Minibinder edits against a DUF4313 domain-containing protein

The binder covered a two-part surface on a DUF4313 domain-containing protein from Bacteroidales: a helix and tail at the target's C-terminal end, and a neighbouring patch of strands and loops. All structures and binding effects described here were computed, and none was measured.

Target sequence: MNKSNTLYWKTATDPAERIEVRLVLNSYIDNDNLYVGLESRSKENPECWESYTDITVNLNSLPPFHAYVDNRDCNRHVHDFLTSNRIAEPAGFEYQGFRMFRFNPDRLKELAPEQFKTINAKLPPQDDMIKDIIYQERRFPLRTV

Starting minibinder, 71 residues with three helices: GSKLDLSKLSDEEFERAVEAFQVFYILYVNGIASPEAKKRLLQNFLKDHPSVDIDDVYDLLVELAERAKRR

The binder's N-terminal loop ran along the target's tail, its first helix spanned both parts of the surface, and its third lay against the target's helix. A script chose the edits, always in the binder. Each trial was compared with the parent, meaning the best design up to that point.

Trial 1 combined Ser10 to Trp with Arg67 to Tyr, and predicted affinity decreased sharply. Ser10, in the N-terminal loop, had only grazed the target's Arg138, while Arg67, in the third helix, had formed a salt bridge with the target's Glu137. The variant could not be placed reliably on the target. Either aromatic ring may have been hard to accommodate, and the parent was kept.

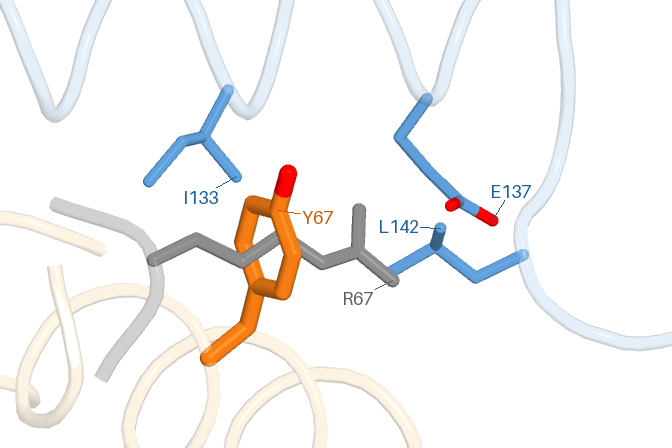
Arg67 to Tyr near the target's Ile133, Glu137 and Leu142, with the old side chain gray, the new one orange and target residues blue. Here and below, any dashes link polar atoms that lie close in one sampled model; the description keeps to bonds found in a majority of the models.

In trial 2, Tyr25 to Leu and Leu64 to Val gave a much poorer predicted binder. Tyr25, in the first helix, had rested on the target's Ile130, and Leu64, in the third, on its Ile133, Ile134 and Glu137. No dependable binding arrangement emerged. Shortening both side chains plausibly left this largely hydrophobic face underfilled.

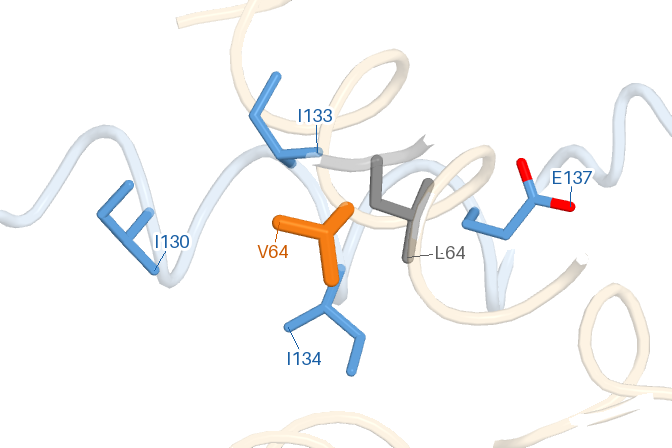
Leu64 to Val, laid onto the parent's pose, with the target's Ile130, Ile133, Ile134 and Glu137.

Trial 3, Leu6 to Gly with Asn44 to Asp, came out behind in the prediction. Leu6 had lain against the target's Glu137 and Arg138 and hydrogen-bonded to the Arg138 backbone, whereas Asn44, in the second helix, was peripheral. The variant's position was uncertain. Glycine removes the side chain and adds flexibility, which may have loosened the N-terminal loop.

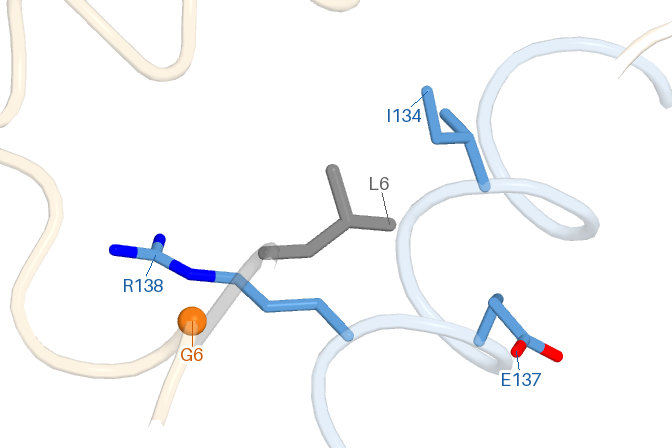
Leu6 to Gly, laid onto the parent's pose, with the target's Ile134, Glu137 and Arg138.

The single edit of trial 4, Ile32 to Val, was predicted to be beneficial. In the loop after the first helix, valine touched the target's Asn60 and Tyr95 just as isoleucine had, so the contacts did not explain the gain. This variant became the parent.

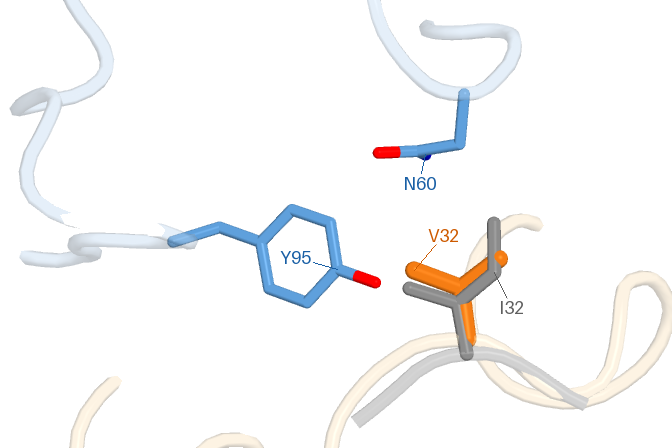
Ile32 to Val beside the target's Asn60 and Tyr95.

Trial 5 paired Tyr25 to Lys with Leu41 to Tyr and was predicted to be strongly deleterious. No trustworthy complex was obtained. Lysine introduced a charge where Tyr25 had covered the target's hydrophobic Ile130. Tyrosine added bulk in the second helix, where Leu41 had skimmed the target's Ala91, Gly92 and Phe93. Either could have spoiled the fit.

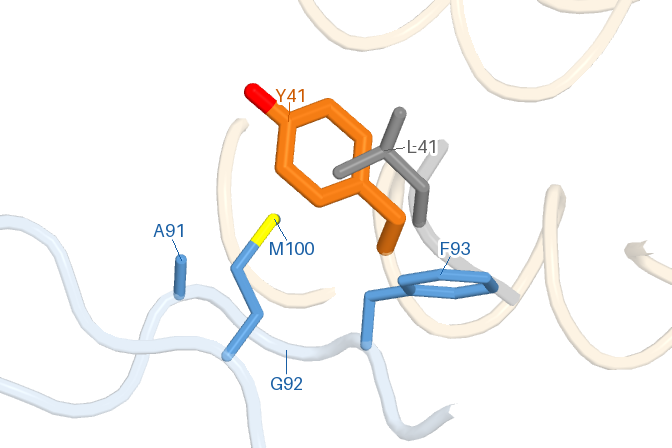
Leu41 to Tyr near the target's Ala91, Gly92, Phe93 and Met100.

With Ile26 to Ala and Asn30 to Gln in trial 6, predicted affinity increased. Both sat late in the first helix. Ile26 had pressed against the target's Pro63, which alanine only brushed. Asn30 had lacked a steady partner, but the longer glutamine hydrogen-bonded to the backbone of the target's Ser61. The smaller residue may have let the helix settle while the longer one reached across. Both edits were carried forward.

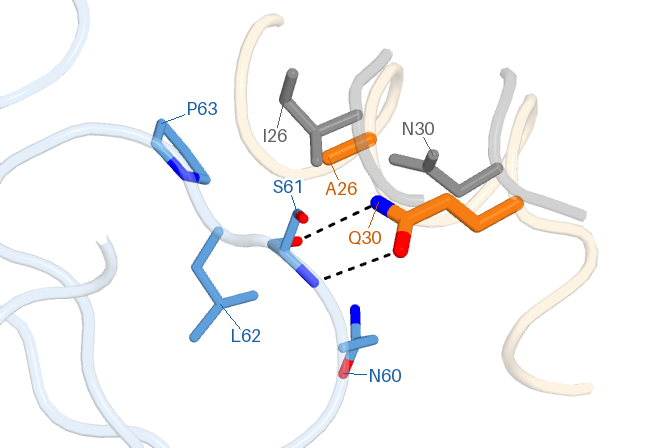
Ile26 to Ala and Asn30 to Gln with the target's Asn60, Ser61, Leu62 and Pro63.

Trial 7, Leu41 to Val with Arg71 to Gln, yielded a better predicted binder. Where leucine had made glancing contact, Val41 sat against the target's Phe93 and formed a backbone-to-backbone hydrogen bond with its Gly92. The binder's Ala37 also met Phe93, suggesting a closer approach of the second helix. At the binder's C-terminus, Gln71 kept arginine's contact with the target's Met129 but lost that with Ile133. The pair joined the parent.

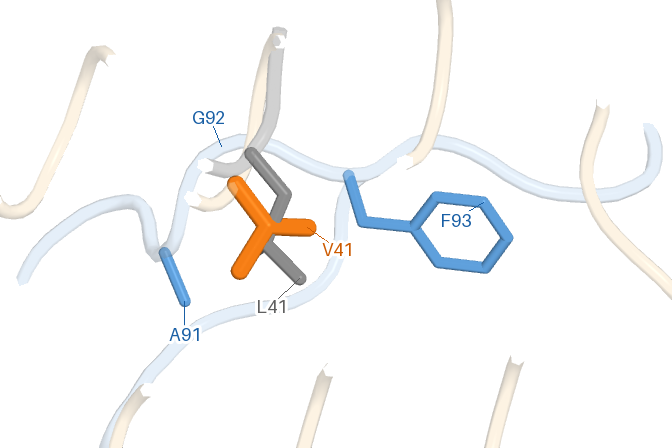
Leu41 to Val against the target's Ala91, Gly92 and Phe93.

Ala33 to Arg and Leu60 to Ala, in trial 8, fell far behind in the prediction. Ala33, in a loop, had touched the target's Phe93, and Leu60, in the third helix, its Glu137 and Arg143. The modelling found no convincing placement for the variant. Arginine may have crowded the first site, or alanine left a gap at the second.

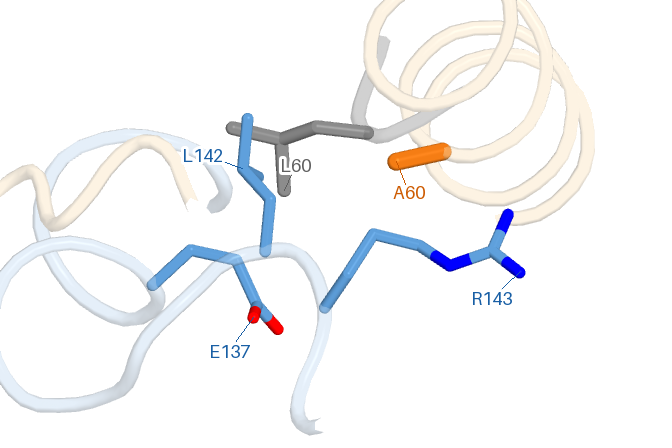
Leu60 to Ala near the target's Glu137, Leu142 and Arg143.

Trial 9 made Phe14 to Trp and Leu60 to Glu, and predicted affinity decreased. In the first helix, tryptophan retained phenylalanine's contacts with the target's Ile134, Tyr135 and Arg138. Glu60 lost leucine's contacts, perhaps repelled by the target's Glu137, and the N-terminal loop lost part of its hold. That pointed toward position 60 without clearing the tryptophan.

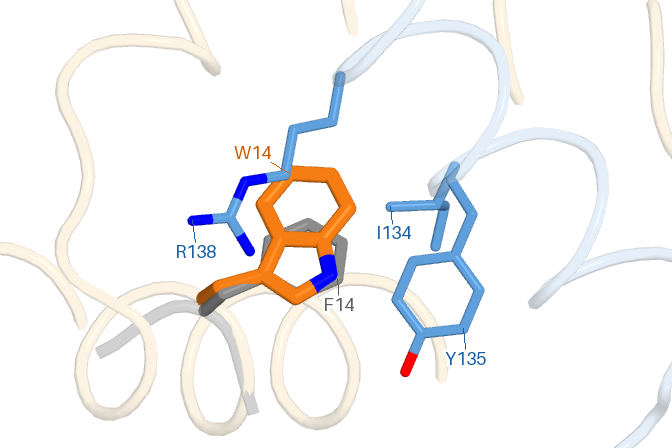
Phe14 to Trp with the target's Ile134, Tyr135 and Arg138.

In trial 10, Gln22 to Ile with Asn44 to Thr was predicted to be beneficial. Gln22, midway along the first helix, had been hydrogen-bonded to the target's Gln126; isoleucine instead nestled against its Pro63, Asp127 and Lys131. Thr44 gave up asparagine's hydrogen bond to the backbone of the target's Pro90. Nonpolar packing may have outweighed these bonds, since the binder's Phe21 and Leu64 also regained the target's Ile130 and Ile134, respectively. Both edits were retained.

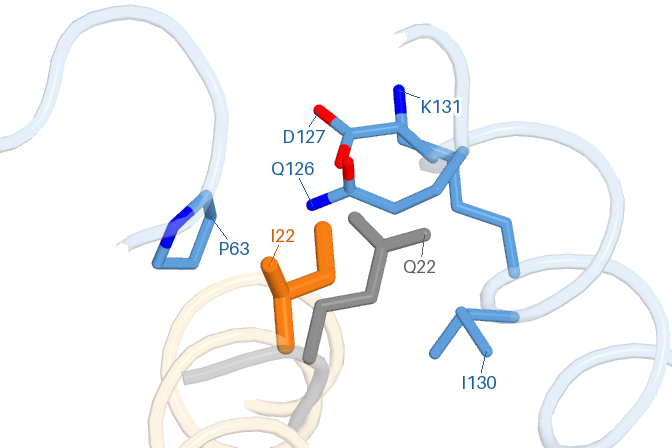
Gln22 to Ile among the target's Pro63, Gln126, Asp127, Ile130 and Lys131.

Trial 11 brought together Glu15 to Asp, Ser34 to Thr and Phe45 to Tyr, and came out ahead in the prediction. Asp15 lost glutamate's hydrogen bond to the target's Tyr135, and loop position 34 had no steady partner before or after. In the second helix, Tyr45 hydrogen-bonded to the target's His66 and touched its Ala91, where phenylalanine had made no lasting contact. The added hydroxyl was a plausible but unisolated cause. All three edits entered the parent.

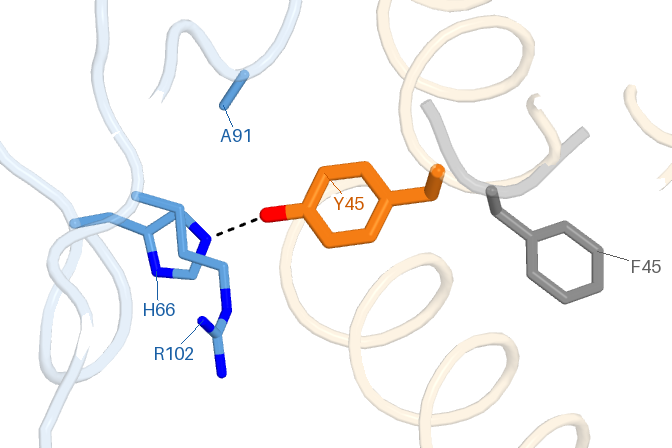
Phe45 to Tyr, with the old binder laid onto the new pose, near the target's His66, Ala91 and Arg102.

Arg67 to Met, alone in trial 12, was predicted to be neutral. Methionine gave up the salt bridge with the target's Glu137 and only lightly met Ile133 and Leu142, against which arginine had rested. The bridge apparently contributed little, as is common for exposed charge pairs. The parent kept Arg67.

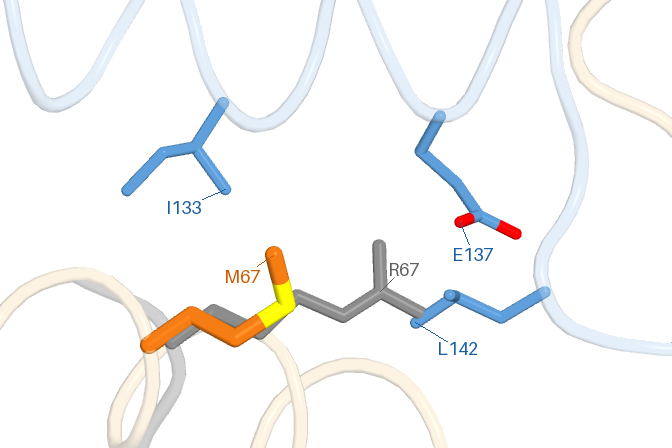
Arg67 to Met beside the target's Ile133, Glu137 and Leu142.

Trial 13, Val18 to Ala with Leu64 to Asp, caused a large decrease in predicted affinity. Val18, in the first helix, had contacted the target's Lys131, Ile134 and Tyr135; alanine reached only Ile134. Asp64 lost leucine's hydrophobic contacts and put a negative charge near the target's Glu137. The binder shifted, probably through some mix of lost packing and repulsion.

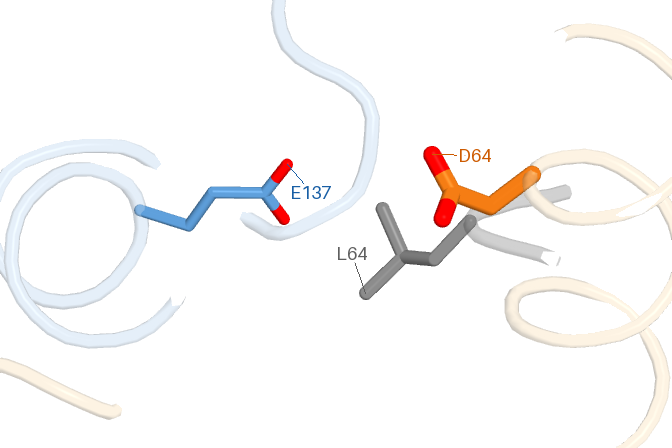
Leu64 to Asp, with the old binder laid onto the new pose, near the target's Glu137.

Leu6 to Arg and Asp56 to Asn made trial 14 a far poorer predicted binder. Arg6 lay by the target's Tyr135, abandoning leucine's place at Glu137 and Arg138. Uncharged Asn56, in the third helix, lost aspartate's salt bridge with the target's Arg143. The binder moved and its N-terminal loop rearranged. Both edits made it more positive, which probably suited this arginine-rich stretch badly.

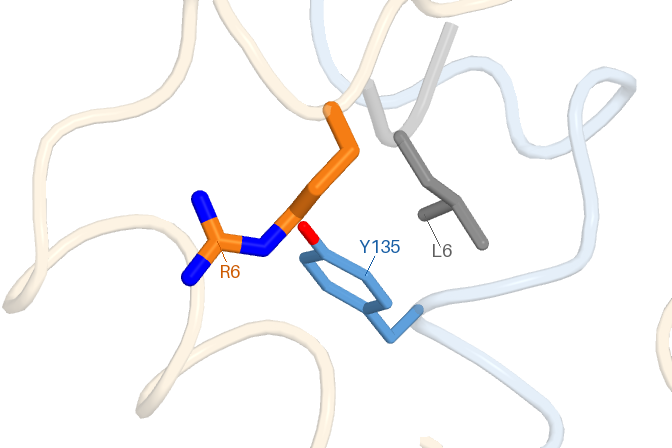
Leu6 to Arg, with the old binder laid onto the new pose, near the target's Tyr135.

Trial 15 changed only Asp5 to Gly, which was predicted to be deleterious. Glycine lost aspartate's contact with the target's Val145, and the binder's Lys3 lost its hydrogen bond to the backbone of the target's Thr144. A more flexible loop may have held the tail less well, and new contacts elsewhere did not compensate.

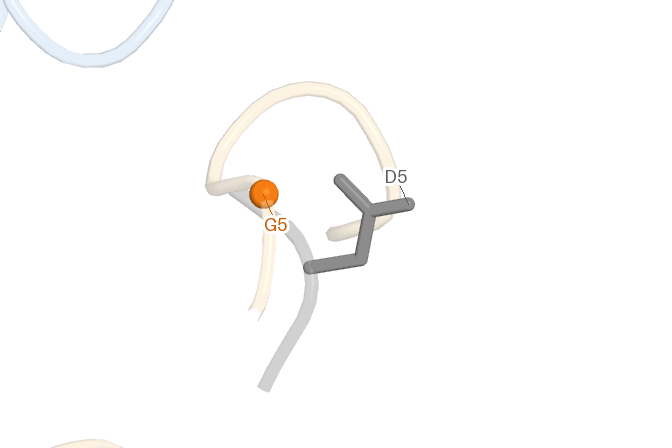
Asp5 to Gly, with the old binder laid onto the new pose and no target residue close enough to draw.

In trial 16, Phe14 to Trp, Glu19 to His and Leu27 to Phe lowered predicted affinity greatly. All lay in the first helix, and the variant's placement was unreliable. Histidine removed the negative charge behind Glu19's salt bridge with the target's Arg102. The other edits added bulk where Phe14 had met the target's helix and Leu27 its Phe93. Their separate effects remained unknown.

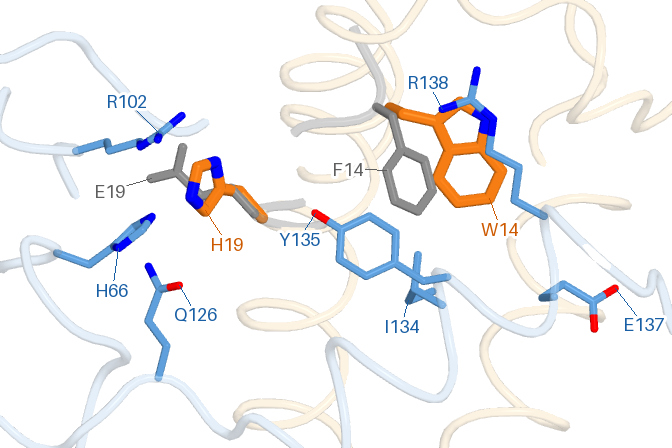
Phe14 to Trp and Glu19 to His, with target residues including His66, Arg102, Ile134, Tyr135 and Arg138.

Trial 17, Tyr45 to Phe with Leu64 to Ile, finished far behind in the prediction. Phe45 lost the hydrogen bond to the target's His66 and the contact with Ala91. Ile64 still met the target's Ile133 and Ile134 but no longer Glu137. The result fitted a role for the tyrosine hydroxyl, although isoleucine's branching near the backbone could also have disturbed the helix.

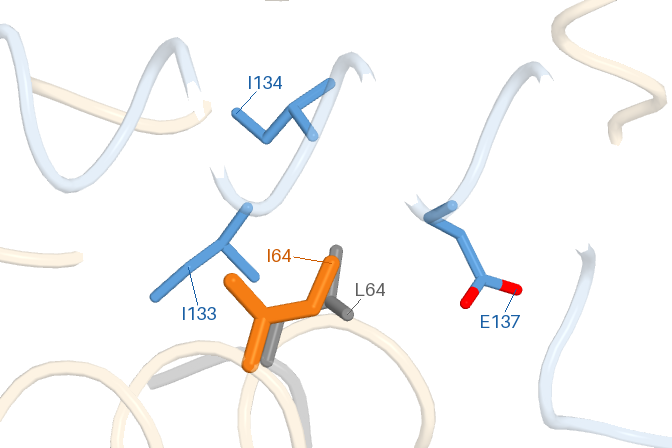
Leu64 to Ile against the target's Ile133, Ile134 and Glu137.

Ile22 to Met, in trial 18, left predicted affinity about unchanged. Methionine kept the contact with the target's Lys131 and exchanged Pro63 for Ile130, while the binder's Val23 picked up Pro63. The site seemed to accept either nonpolar shape. Ile22 stayed in the parent.

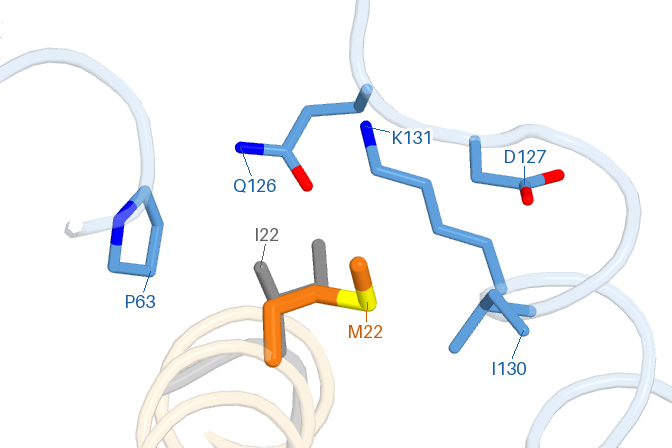
Ile22 to Met among the target's Pro63, Gln126, Asp127, Ile130 and Lys131.

Trial 19 combined Leu4 to Tyr, Phe14 to Lys and Gln30 to Thr, and was predicted to be strongly deleterious. Tyr4 lost leucine's backbone hydrogen bond to the target's Arg143. Lys14 made none of phenylalanine's contacts and may have been repelled by the target's Arg138. The shorter Thr30 lost glutamine's hydrogen bonds to the target's Asn60 and Ser61. With each of these attachments disrupted, the binder shifted.

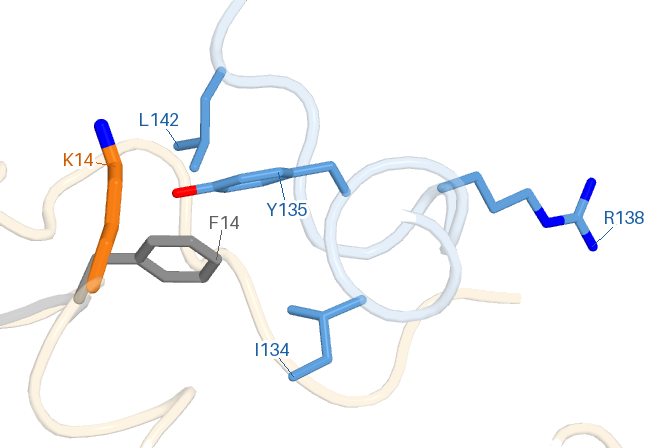
Phe14 to Lys with the target's Ile134, Tyr135, Arg138 and Leu142.

The best design overall came from trial 11 and carried the edits of trials 4, 6, 7, 10 and 11. It was a far better predicted binder than the start, with a confidently modelled interface.

Final sequence: GSKLDLSKLSDEEFDRAVEAFIVFYALYVQGVATPEAKKRVLQTYLKDHPSVDIDDVYDLLVELAERAKRQ

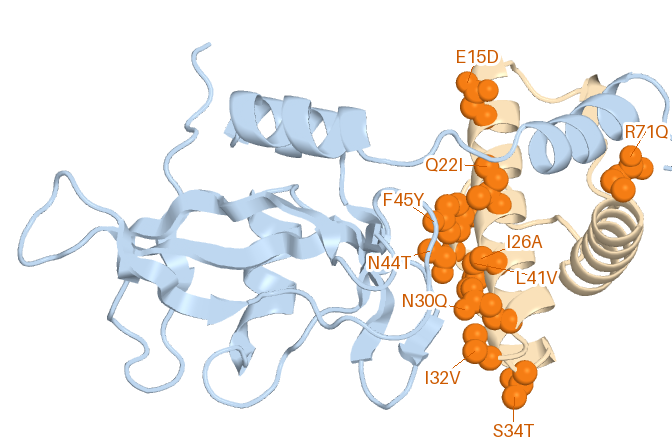
The final complex, with the target pale blue, the binder pale orange and side chains that differ from the start as orange spheres.

The predictions favored hydrophobic cover for the target's helix around Ile130, Ile133, Ile134 and Tyr135, supplied by the binder's Phe14, Val18, Phe21, Tyr25 and Leu64, with Ile or Met at position 22. Across the target's strands and loops, they favored compact residues at binder positions 26, 32, 33 and 41, Gln30 reaching the target's Asn60 and Ser61, and Tyr45 reaching its His66. The favored designs also kept the binder's Asp5, Leu6 and Leu60 by the target's helix end and tail, and its acidic Asp11, Glu19 and Asp56 opposite the target's Arg138, Arg102 and Arg143, respectively.

Most of these preferences came from combined edits, so they were less certain position by position. The changes to avoid, according to the predictions, were glycine in the N-terminal loop, charged or smaller residues at binder positions 6, 25, 60 and 64, replacements for Phe14, and added bulk facing the target's Phe93.